# Designing a minibinder along the edge of a sheet

An exposed protein strand poses a chemical problem. Its backbone amides and carbonyls are already well served by water, so a partner has to replace those hydrogen bonds with good geometry while fitting its side chains into a mixture of greasy and charged neighbours. Here that strand, with nearby helices and loops, belongs to a pyruvate/ketoisovalerate oxidoreductase catalytic domain-containing protein from Planctomycetota.

Target sequence: MVHKIVPVPEELRSKKIILAGEAGQGIKLMAHALANILAKLGKEISLNLVYDAAVRGGNIHAEIVYSDDPIDVPFFEEADIGLQLSKTPDPSIRAKLMLIESSACGAECKKCEIKCPASDRVPFEKLAIEQFNSPIFVNMIALGRLLSKIGINLEKVDFASEFPPQFFNENIKAIRYGYTYKD

Starting 71-residue minibinder: MDIESLERILREHIPRHYESFLEAFLKAREKGEELERIEHDGDYISLRATNGRVTEFLLPGRSHPLYPPAR

Co-folded model of the target and the binder:
């Protein structure tokens, strides 16, 4: 019998993820949670946050690379998958698949449709309000859907160190809700 | 701090891709985006450009949760 090592395609072993929104939408918390989840699953991680310190309420985004292999280049111009939670999305943020707040850009999304080969529109804010009585859970519902899209087994996720005690249980419920969400 | 101090910190904490990170800064400076401030607080390197743009790079730790800020 001949054993041949078949290389795993890099996109299956690594992802470039972008998390974009506005200040106050918990982007930093979401980014830290995602990075810690992946690290505890044994992935190599790089994380950076980009924002404008001179503008309050401005856009913020996080760039995460994870891999089963060492990360040689922690920067990218196009993510494999992303979240865009801003009501006024930054059109320079690009991903092969973008999970988008459905109320952004209106139903037609003419301002940002050129930047994304594929998009998945979800009413994150509506769901947060209806299911959790508060829009503060938009980031965690979105994180749950992202975890589902990248194929993370939620049963293997350890949440114990990811969140502050405030809203700990609600955040976990929001992640689980987003993970299983069907149109 | 200066670039040599930044390189030393990056080499210690992210030895596998500190060169790519540093190269990105040198490239940005060639395009006129100058660093106003570089700060290190044990867990993060914070890079503030003169135009107000901030990049926070979270350094992995060996014996602590990779991303510890509880608040």
């Amino acid at each position: 019998m001949v054993h041949k090592i078949v290389p795993v395609p890099e996109e299956l072993r690594s992802k470039k993820i972008i998390l974009a929104g506005e200040a106050g939408q918990g982007i930093k918390l979401m980014a830290h949670a995602l990075a810690n989840i992946l690290a505890k699953l044994g992935k190599e991680i790089s994380l950076n946050l980009v924002y404008d310190a001179a503008v309050r309420g401005g856009n913020i985004h996080a760039e995460i690379v994870y891999s089963d292999d060492p990360i040689d280049v922690p920067f990218f111009e196009e993510a494999d998958i992303g979240l865009q939670l801003s009501k006024t999305p930054d059109p320079s943020i690009r991903a092969k698949l973008m999970l988008i707040e459905s109320s952004a850009c209106g139903a037609e999304c003419k301002k940002c449709e050129i930047k994304c080969p594929a998009s998945d529109r979800v009413p994150f804010e509506k769901l947060a309000i209806e299911q959790f009585n508060s829009p503060i859970f938009v980031n965690m519902i979105a994180l749950g859907r992202l975890l589902s899209k990248i194929g993370i087994n939620l049963e293997k996720v350890d949440f114990a160190s990811e969140f502050p005690p405030q809203f700990f249980n609600e955040n976990i419920k929001a992640i689980r809700y987003g993970y299983t969400y069907k149109d | 701090m200066d670039i040599e101090s930044l390189e030393r910190i990056l080499r210690e904490h992210i030895p596998r891709h500190y060169e790519s990170f540093l190269e990105a800064f040198l490239k940005a400076r060639e395009k006129g985006e100058e660093l106003e401030r570089i700060e290190h607080d044990g867990d993060y390197i914070s890079l503030r450009a003169t135009n107000g743009r901030v990049t926070e790079f979270l350094l992995p730790g060996r014996s602590h949760p990779l991303y510890p800020p509880a608040r």

All the structures and binding outcomes below come from a model, and none is a measurement.

Initially, the binder's third strand pairs with the target from Leu47 to Ala53. Its second helix rests on target Phe75, and its tail lies against a target helix carrying His32, Asn36 and Ala39. Each step makes substitutions in the binder and is compared with the parent sequence, the best design up to that point.

## The paired strand and its neighbours

With R16I/N51K/E56M, the predicted grip on the target is far looser than before, and no reliable pose emerges. The binder's loop residues Arg16 and Asn51 contribute little contact in the parent, whereas its strand residue Glu56 pairs with target Leu49 and hydrogen-bonds to target Tyr51. Losing that carboxylate may matter, but the substitutions cannot be separated.

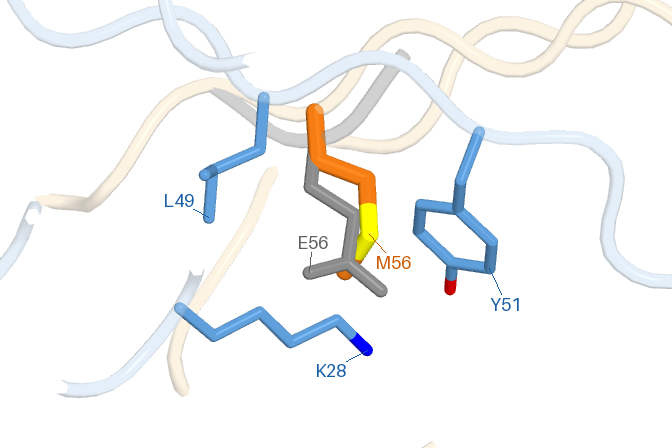
E56M near target Lys28, Leu49 and Tyr51, with the old side chain gray, the new one orange and target residues blue. Here and below, any dashes link polar atoms that lie close in one sampled model; the description keeps to bonds found in a majority of the models.

F57R, on the same strand, is expected to leave binding about as is. Phenylalanine lies against target Asn48, while arginine, in a shifted pose, packs against and hydrogen-bonds to target Ser46. Binder Ser20 and Ala70 also find contacts. The exchange looks roughly even, and the parent stays.

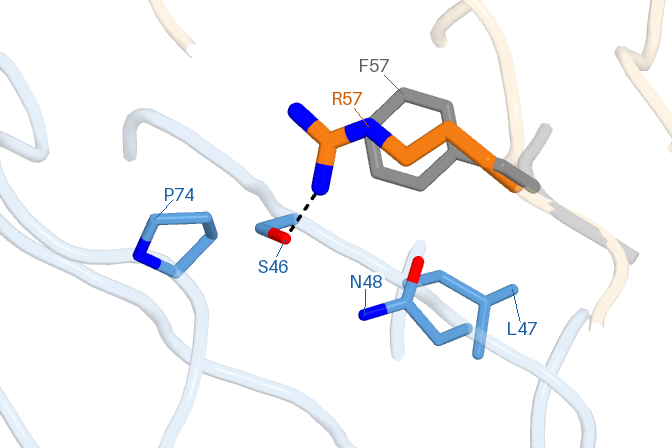
F57R with target Ser46, Leu47, Asn48 and Pro74.

The L58N variant's predicted affinity is essentially maintained. Although the pose moves, asparagine keeps leucine's backbone pairing and packing with target Leu47. This strand position may depend mostly on its main chain. The binder retains Leu58.

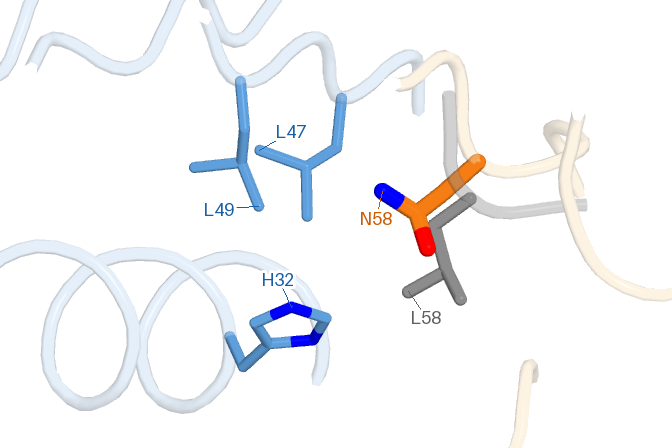
L58N with target His32, Leu47 and Leu49.

Modelling G52F/R71F suggests much poorer binding, with no trustworthy pose. Binder Gly52 opens the strand by pairing with target Ala53, while the terminal Arg71 only grazes target Pro165. A ring may be hard to fit in place of glycine, though either substitution could be responsible.

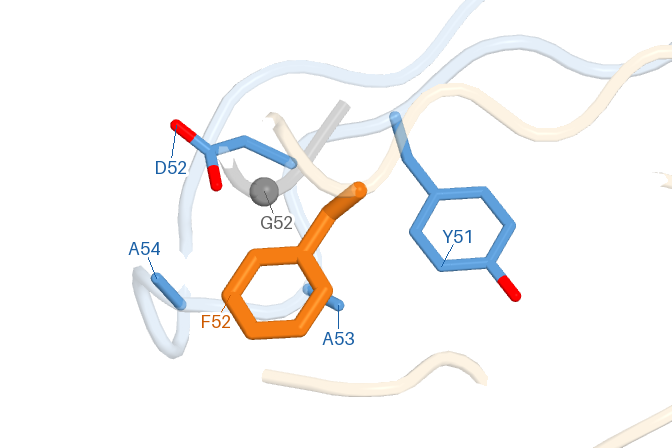
G52F laid onto the parent's pose, with target Tyr51, Asp52, Ala53 and Ala54.

For A24L/A70G, the computed grip is about as tight as before. On the binder's second helix, leucine rests on target Phe75 just as alanine does, and in the tail, glycine gives up a faint contact with target Pro164. The pose shifts and adds contacts elsewhere, but neither substitution is kept.

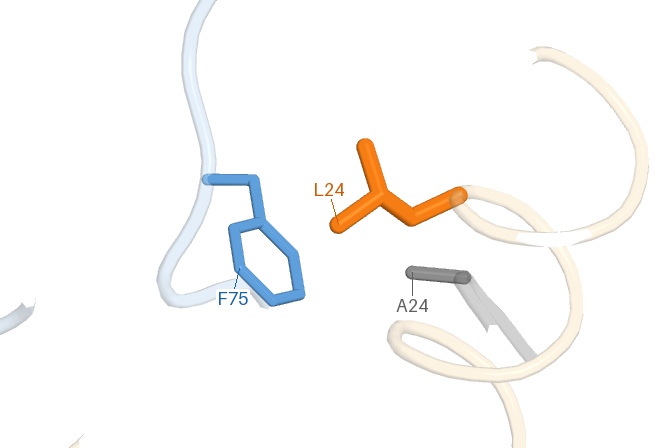
A24L beside target Phe75.

R53H is expected to weaken binding. The binder's Arg53 lies on the strand against target Val50, and with histidine the model cannot settle on a pose. A short, rigid ring may be a poor replacement for arginine's flexible hydrocarbon stem.

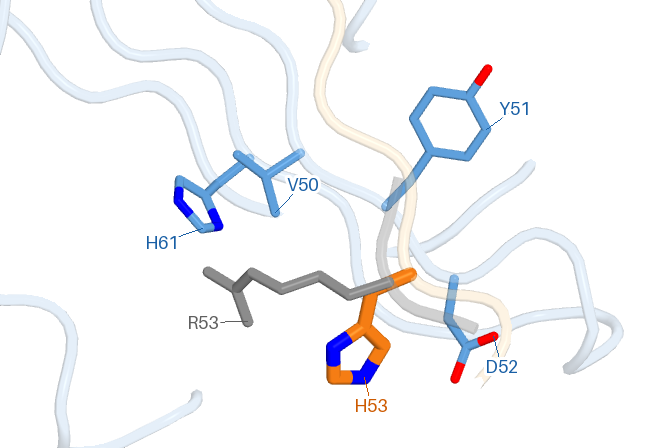
R53H with target Val50, Tyr51, Asp52 and His61.

The E56D variant's predicted affinity increases, making it the parent sequence. Aspartate preserves the pairing with target Leu49 and the hydrogen bond and packing with target Tyr51, while binder Ser20 gains contact with target Phe75. The shorter acid may seat this version of the binder better, although its own contacts do not explain the gain.

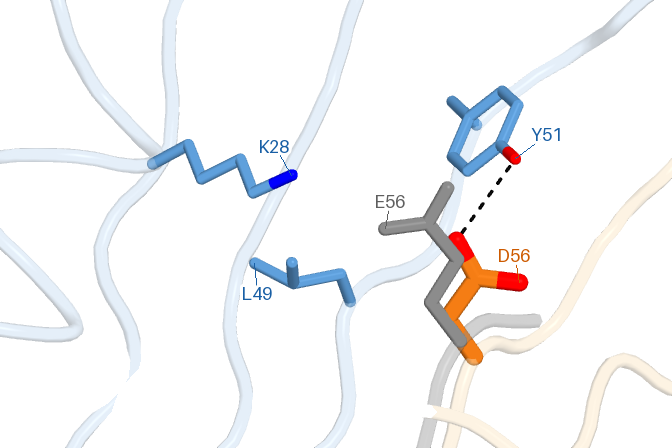
E56D with target Lys28, Leu49 and Tyr51.

## The strand and the flanking loops

Modelling H17F/D56F suggests far poorer binding and yields no dependable pose. In the parent, the binder's loop residue His17 hydrogen-bonds to the backbone of target Ile71 and touches target Asp72 and Pro74, while its Asp56 hydrogen-bonds to target Tyr51. Phenylalanine can supply neither side-chain bond, and either loss could matter.

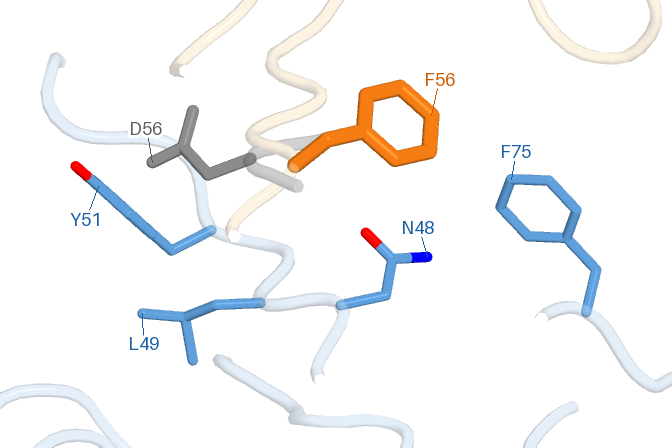
D56F with target Asn48, Leu49, Tyr51 and Phe75.

With H17F/H64K, the predicted grip is tighter, and both substitutions carry forward. Binder Phe17 loses the hydrogen bond but still covers target Asp72 and Pro74, and proline is a natural partner for an aromatic ring. Tail position 64 has no steady contact before or after. The credit cannot be divided, but tolerance of Phe17 points to D56F as the likelier problem in the previous step.

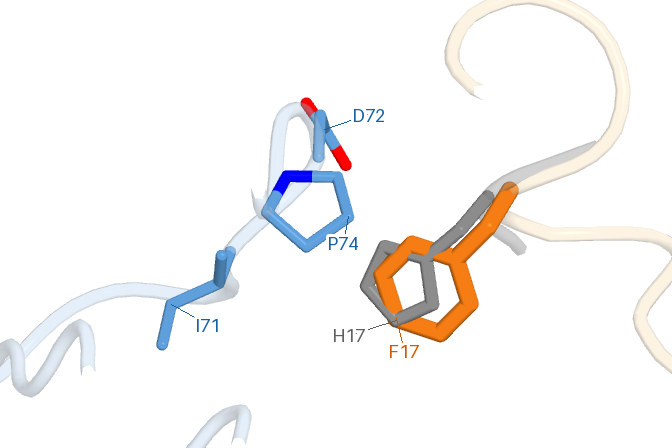
H17F with target Ile71, Asp72 and Pro74.

T55L/P60G is expected to improve binding and joins the parent sequence. Binder Thr55, by now against target Asn48, becomes a leucine on target Val50, a good hydrophobic match. Further along the strand, Pro60 has no steady contact, but glycine pairs with target Ile45, plausibly because it restores the backbone NH that proline lacks. The pose shifts, binder Arg62 pairs with target Lys43, and binder Phe57 and Leu59 meet target Ser46. Neither substitution is tested alone.

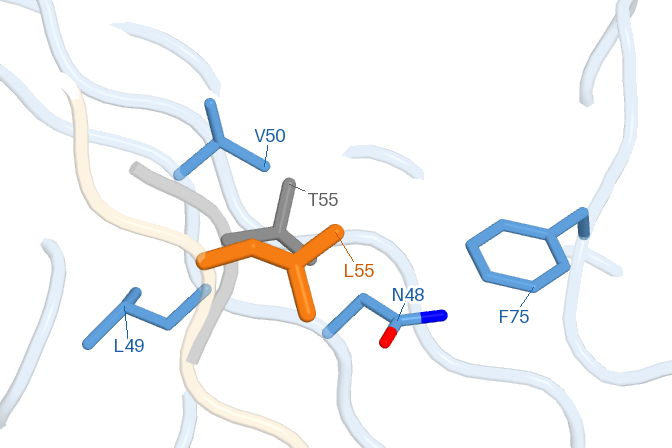
T55L with target Asn48, Leu49, Val50 and Phe75.

## The helix face and the tail

The F21Y variant's predicted affinity falls sharply. Tyrosine keeps this helix position's contact with target Phe75, adds target Pro74, and both touches and hydrogen-bonds to target Asn48. Meanwhile, the binder's strand loses packing on target Val50, Tyr51 and Ser46. Accommodating the hydroxyl seems to disturb the strand, so the parent keeps phenylalanine.

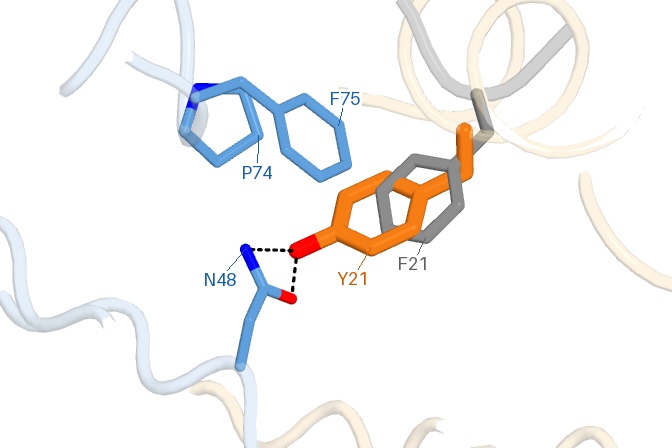
F21Y with target Asn48, Pro74 and Phe75.

Modelling S63G suggests better binding, and the substitution is adopted. Serine and glycine at this tail position make the same backbone hydrogen bond with target Ala39. The contacts offer no explanation, though glycine may ease the turn the chain takes here.

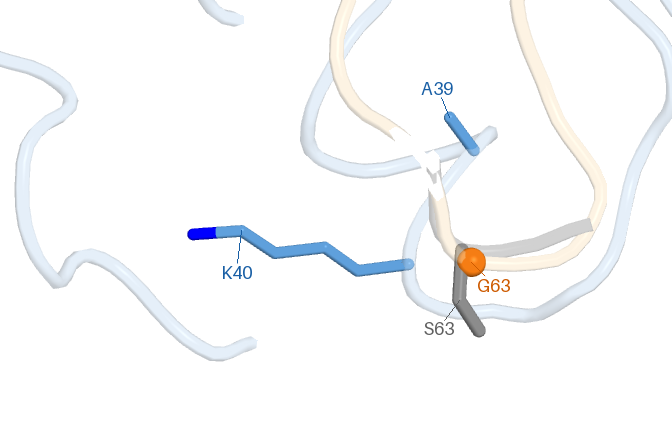
S63G with target Ala39 and Lys40.

With L66V, the computed grip is much looser. In the binder's tail, Leu66 spans target Ala35 and Leu47, bridging helix and strand. Valine keeps Ala35 and the backbone hydrogen bond to target Asn36, but touches target Ile45 instead of Leu47. It probably lacks the reach to fill this hydrophobic space.

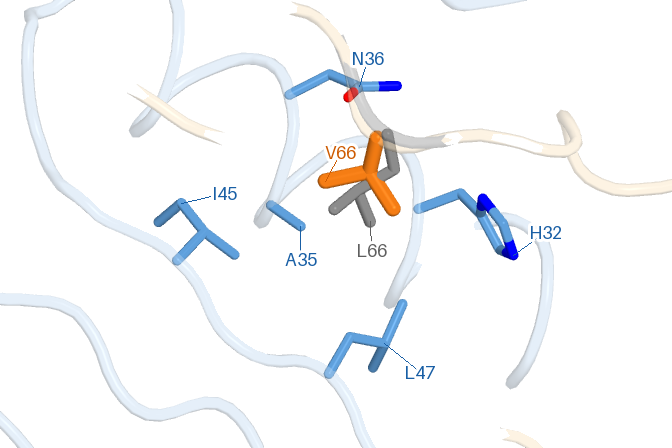
L66V with target His32, Ala35, Asn36, Ile45 and Leu47.

## Where the strand meets the tail

F57V is expected to weaken binding greatly. The binder's Phe57 now covers target Ser46 and Pro74, whereas valine only brushes target Leu47 and Asn48, and contacts rearrange elsewhere. Since arginine is tolerated in the starting design, reach may matter more here than aromaticity.

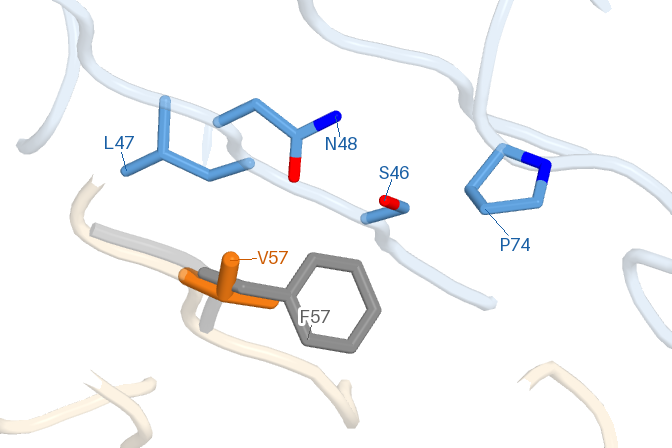
F57V with target Ser46, Leu47, Asn48 and Pro74.

Predicted affinity rises with S46I/D56E/R62Q, which becomes the parent sequence. Position 46, on the binder's second strand, has no steady target contact either way. Binder Glu56 keeps aspartate's contacts and now forms a salt bridge with target Lys28. In the tail, Gln62 continues to pack on target Glu44 and hydrogen-bonds to it, giving up arginine's pairing with target Lys43. Because aspartate is favored in an earlier background, this combined gain does not establish glutamate as the better acid.

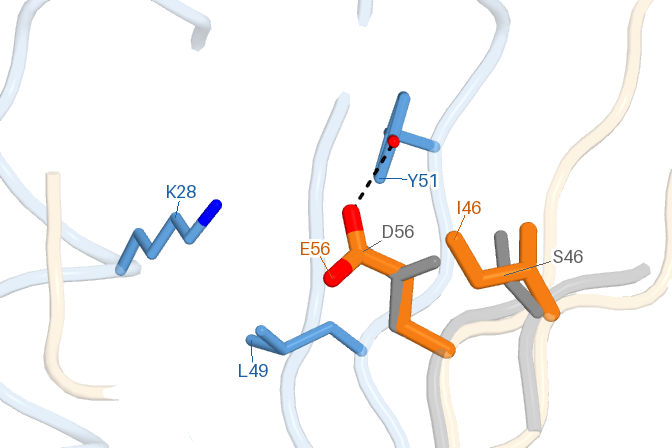
D56E and S46I, with target Lys28, Leu49 and Tyr51.

Modelling K64E/L66M suggests poorer binding. Binder position 64 only skims target Ala39 with either charge. Methionine at 66 touches target Ala35 and Asn36 but loses leucine's contacts with target Ile45 and Leu47. Leucine's branched tip may fit better, although the charge reversal could also contribute.

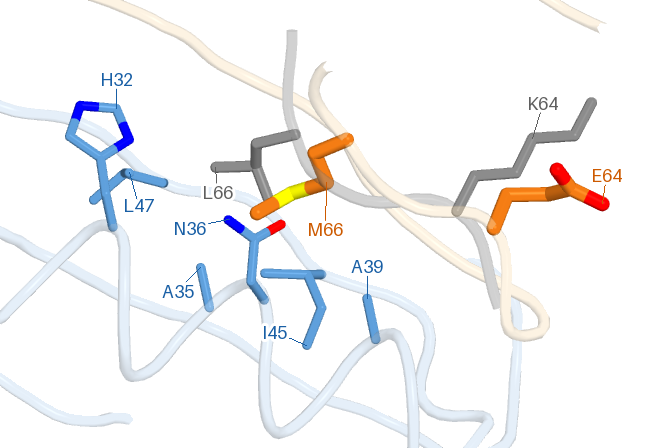
L66M and K64E, with target His32, Ala35, Asn36, Ala39, Ile45 and Leu47.

For F21Y/L66V, the predicted grip is far looser. Binder Tyr21 again hydrogen-bonds to target Asn48, while the strand loses packing on target Val50 and Pro74. Binder Val66 keeps its backbone bond to target Asn36 but none of leucine's packing. Each substitution is also unfavorable alone, and combining them brings no rescue.

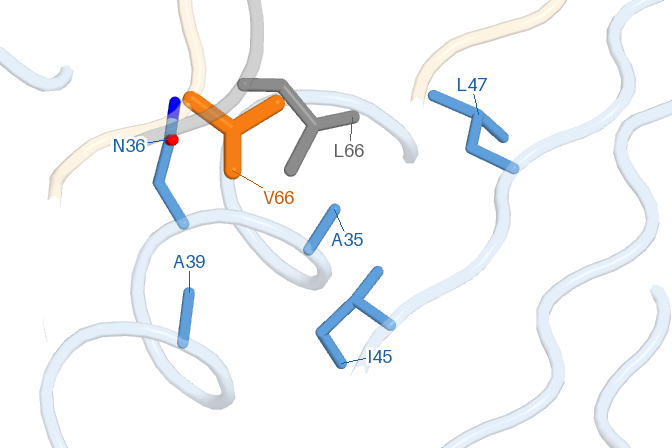
L66V with target Ala35, Asn36, Ala39, Ile45 and Leu47.

## The entrance to the strand

G52R is expected to weaken binding severely. The binder's glycine pairs with target Ala53, whereas arginine leaves the model without a credible pose. Together with the phenylalanine variant, this suggests too little room for a large side chain, or a backbone shape that suits glycine.

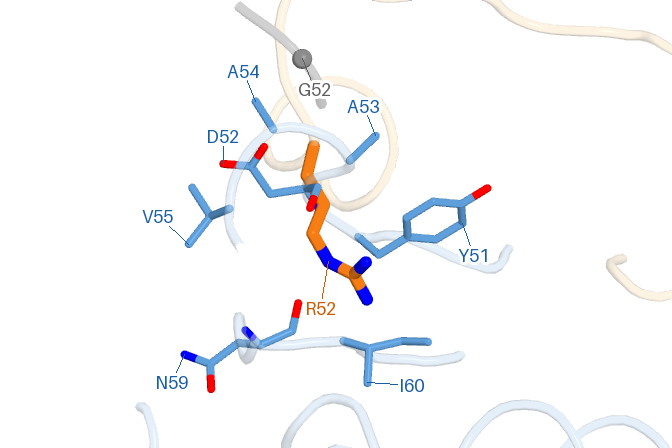
G52R laid onto the parent's pose, with target residues including Tyr51, Asp52, Ala53 and Ala54.

## What this target wants

The best design is the parent established by S46I/D56E/R62Q. It carries H17F/S46I/T55L/P60G/R62Q/S63G/H64K relative to the start and is predicted to bind far better, with a confidently modelled interface.

Final sequence: MDIESLERILREHIPRFYESFLEAFLKAREKGEELERIEHDGDYIILRATNGRVLEFLLGGQGKPLYPPAR

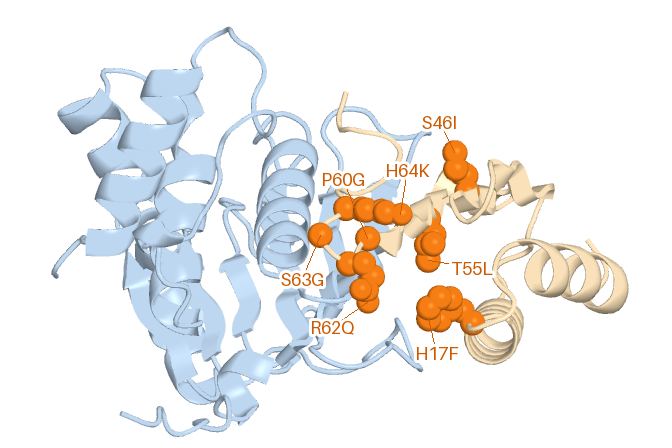
The final complex, with the target pale blue, the binder pale orange and side chains that differ from the start as orange spheres.

The predictions favor extended backbone pairing, with binder positions 52, 54, 56, 58 and 60 meeting target Ala53, Tyr51, Leu49, Leu47 and Ile45. Along that strand they favor glycine at 52, arginine over histidine at 53, an acid at 56 facing target Tyr51 and Lys28, and a side chain with reach at 57. Binder Leu55 and Gly60 are favored as a pair, while position 58 tolerates a polar replacement.

On one flank, the model prefers binder Phe21 on target Phe75 and accommodates Phe17 against target Pro74. On the other, it prefers binder Gly63 beside target Ala39 and Leu66 among target Ala35, Ile45 and Leu47.

The predictions argue against bulk at binder position 52, tyrosine at 21, valine at 57 or 66 and, less certainly, a hydrophobic residue at 56 or methionine at 66. They also caution against chasing a new hydrogen bond at the expense of packing along the strand.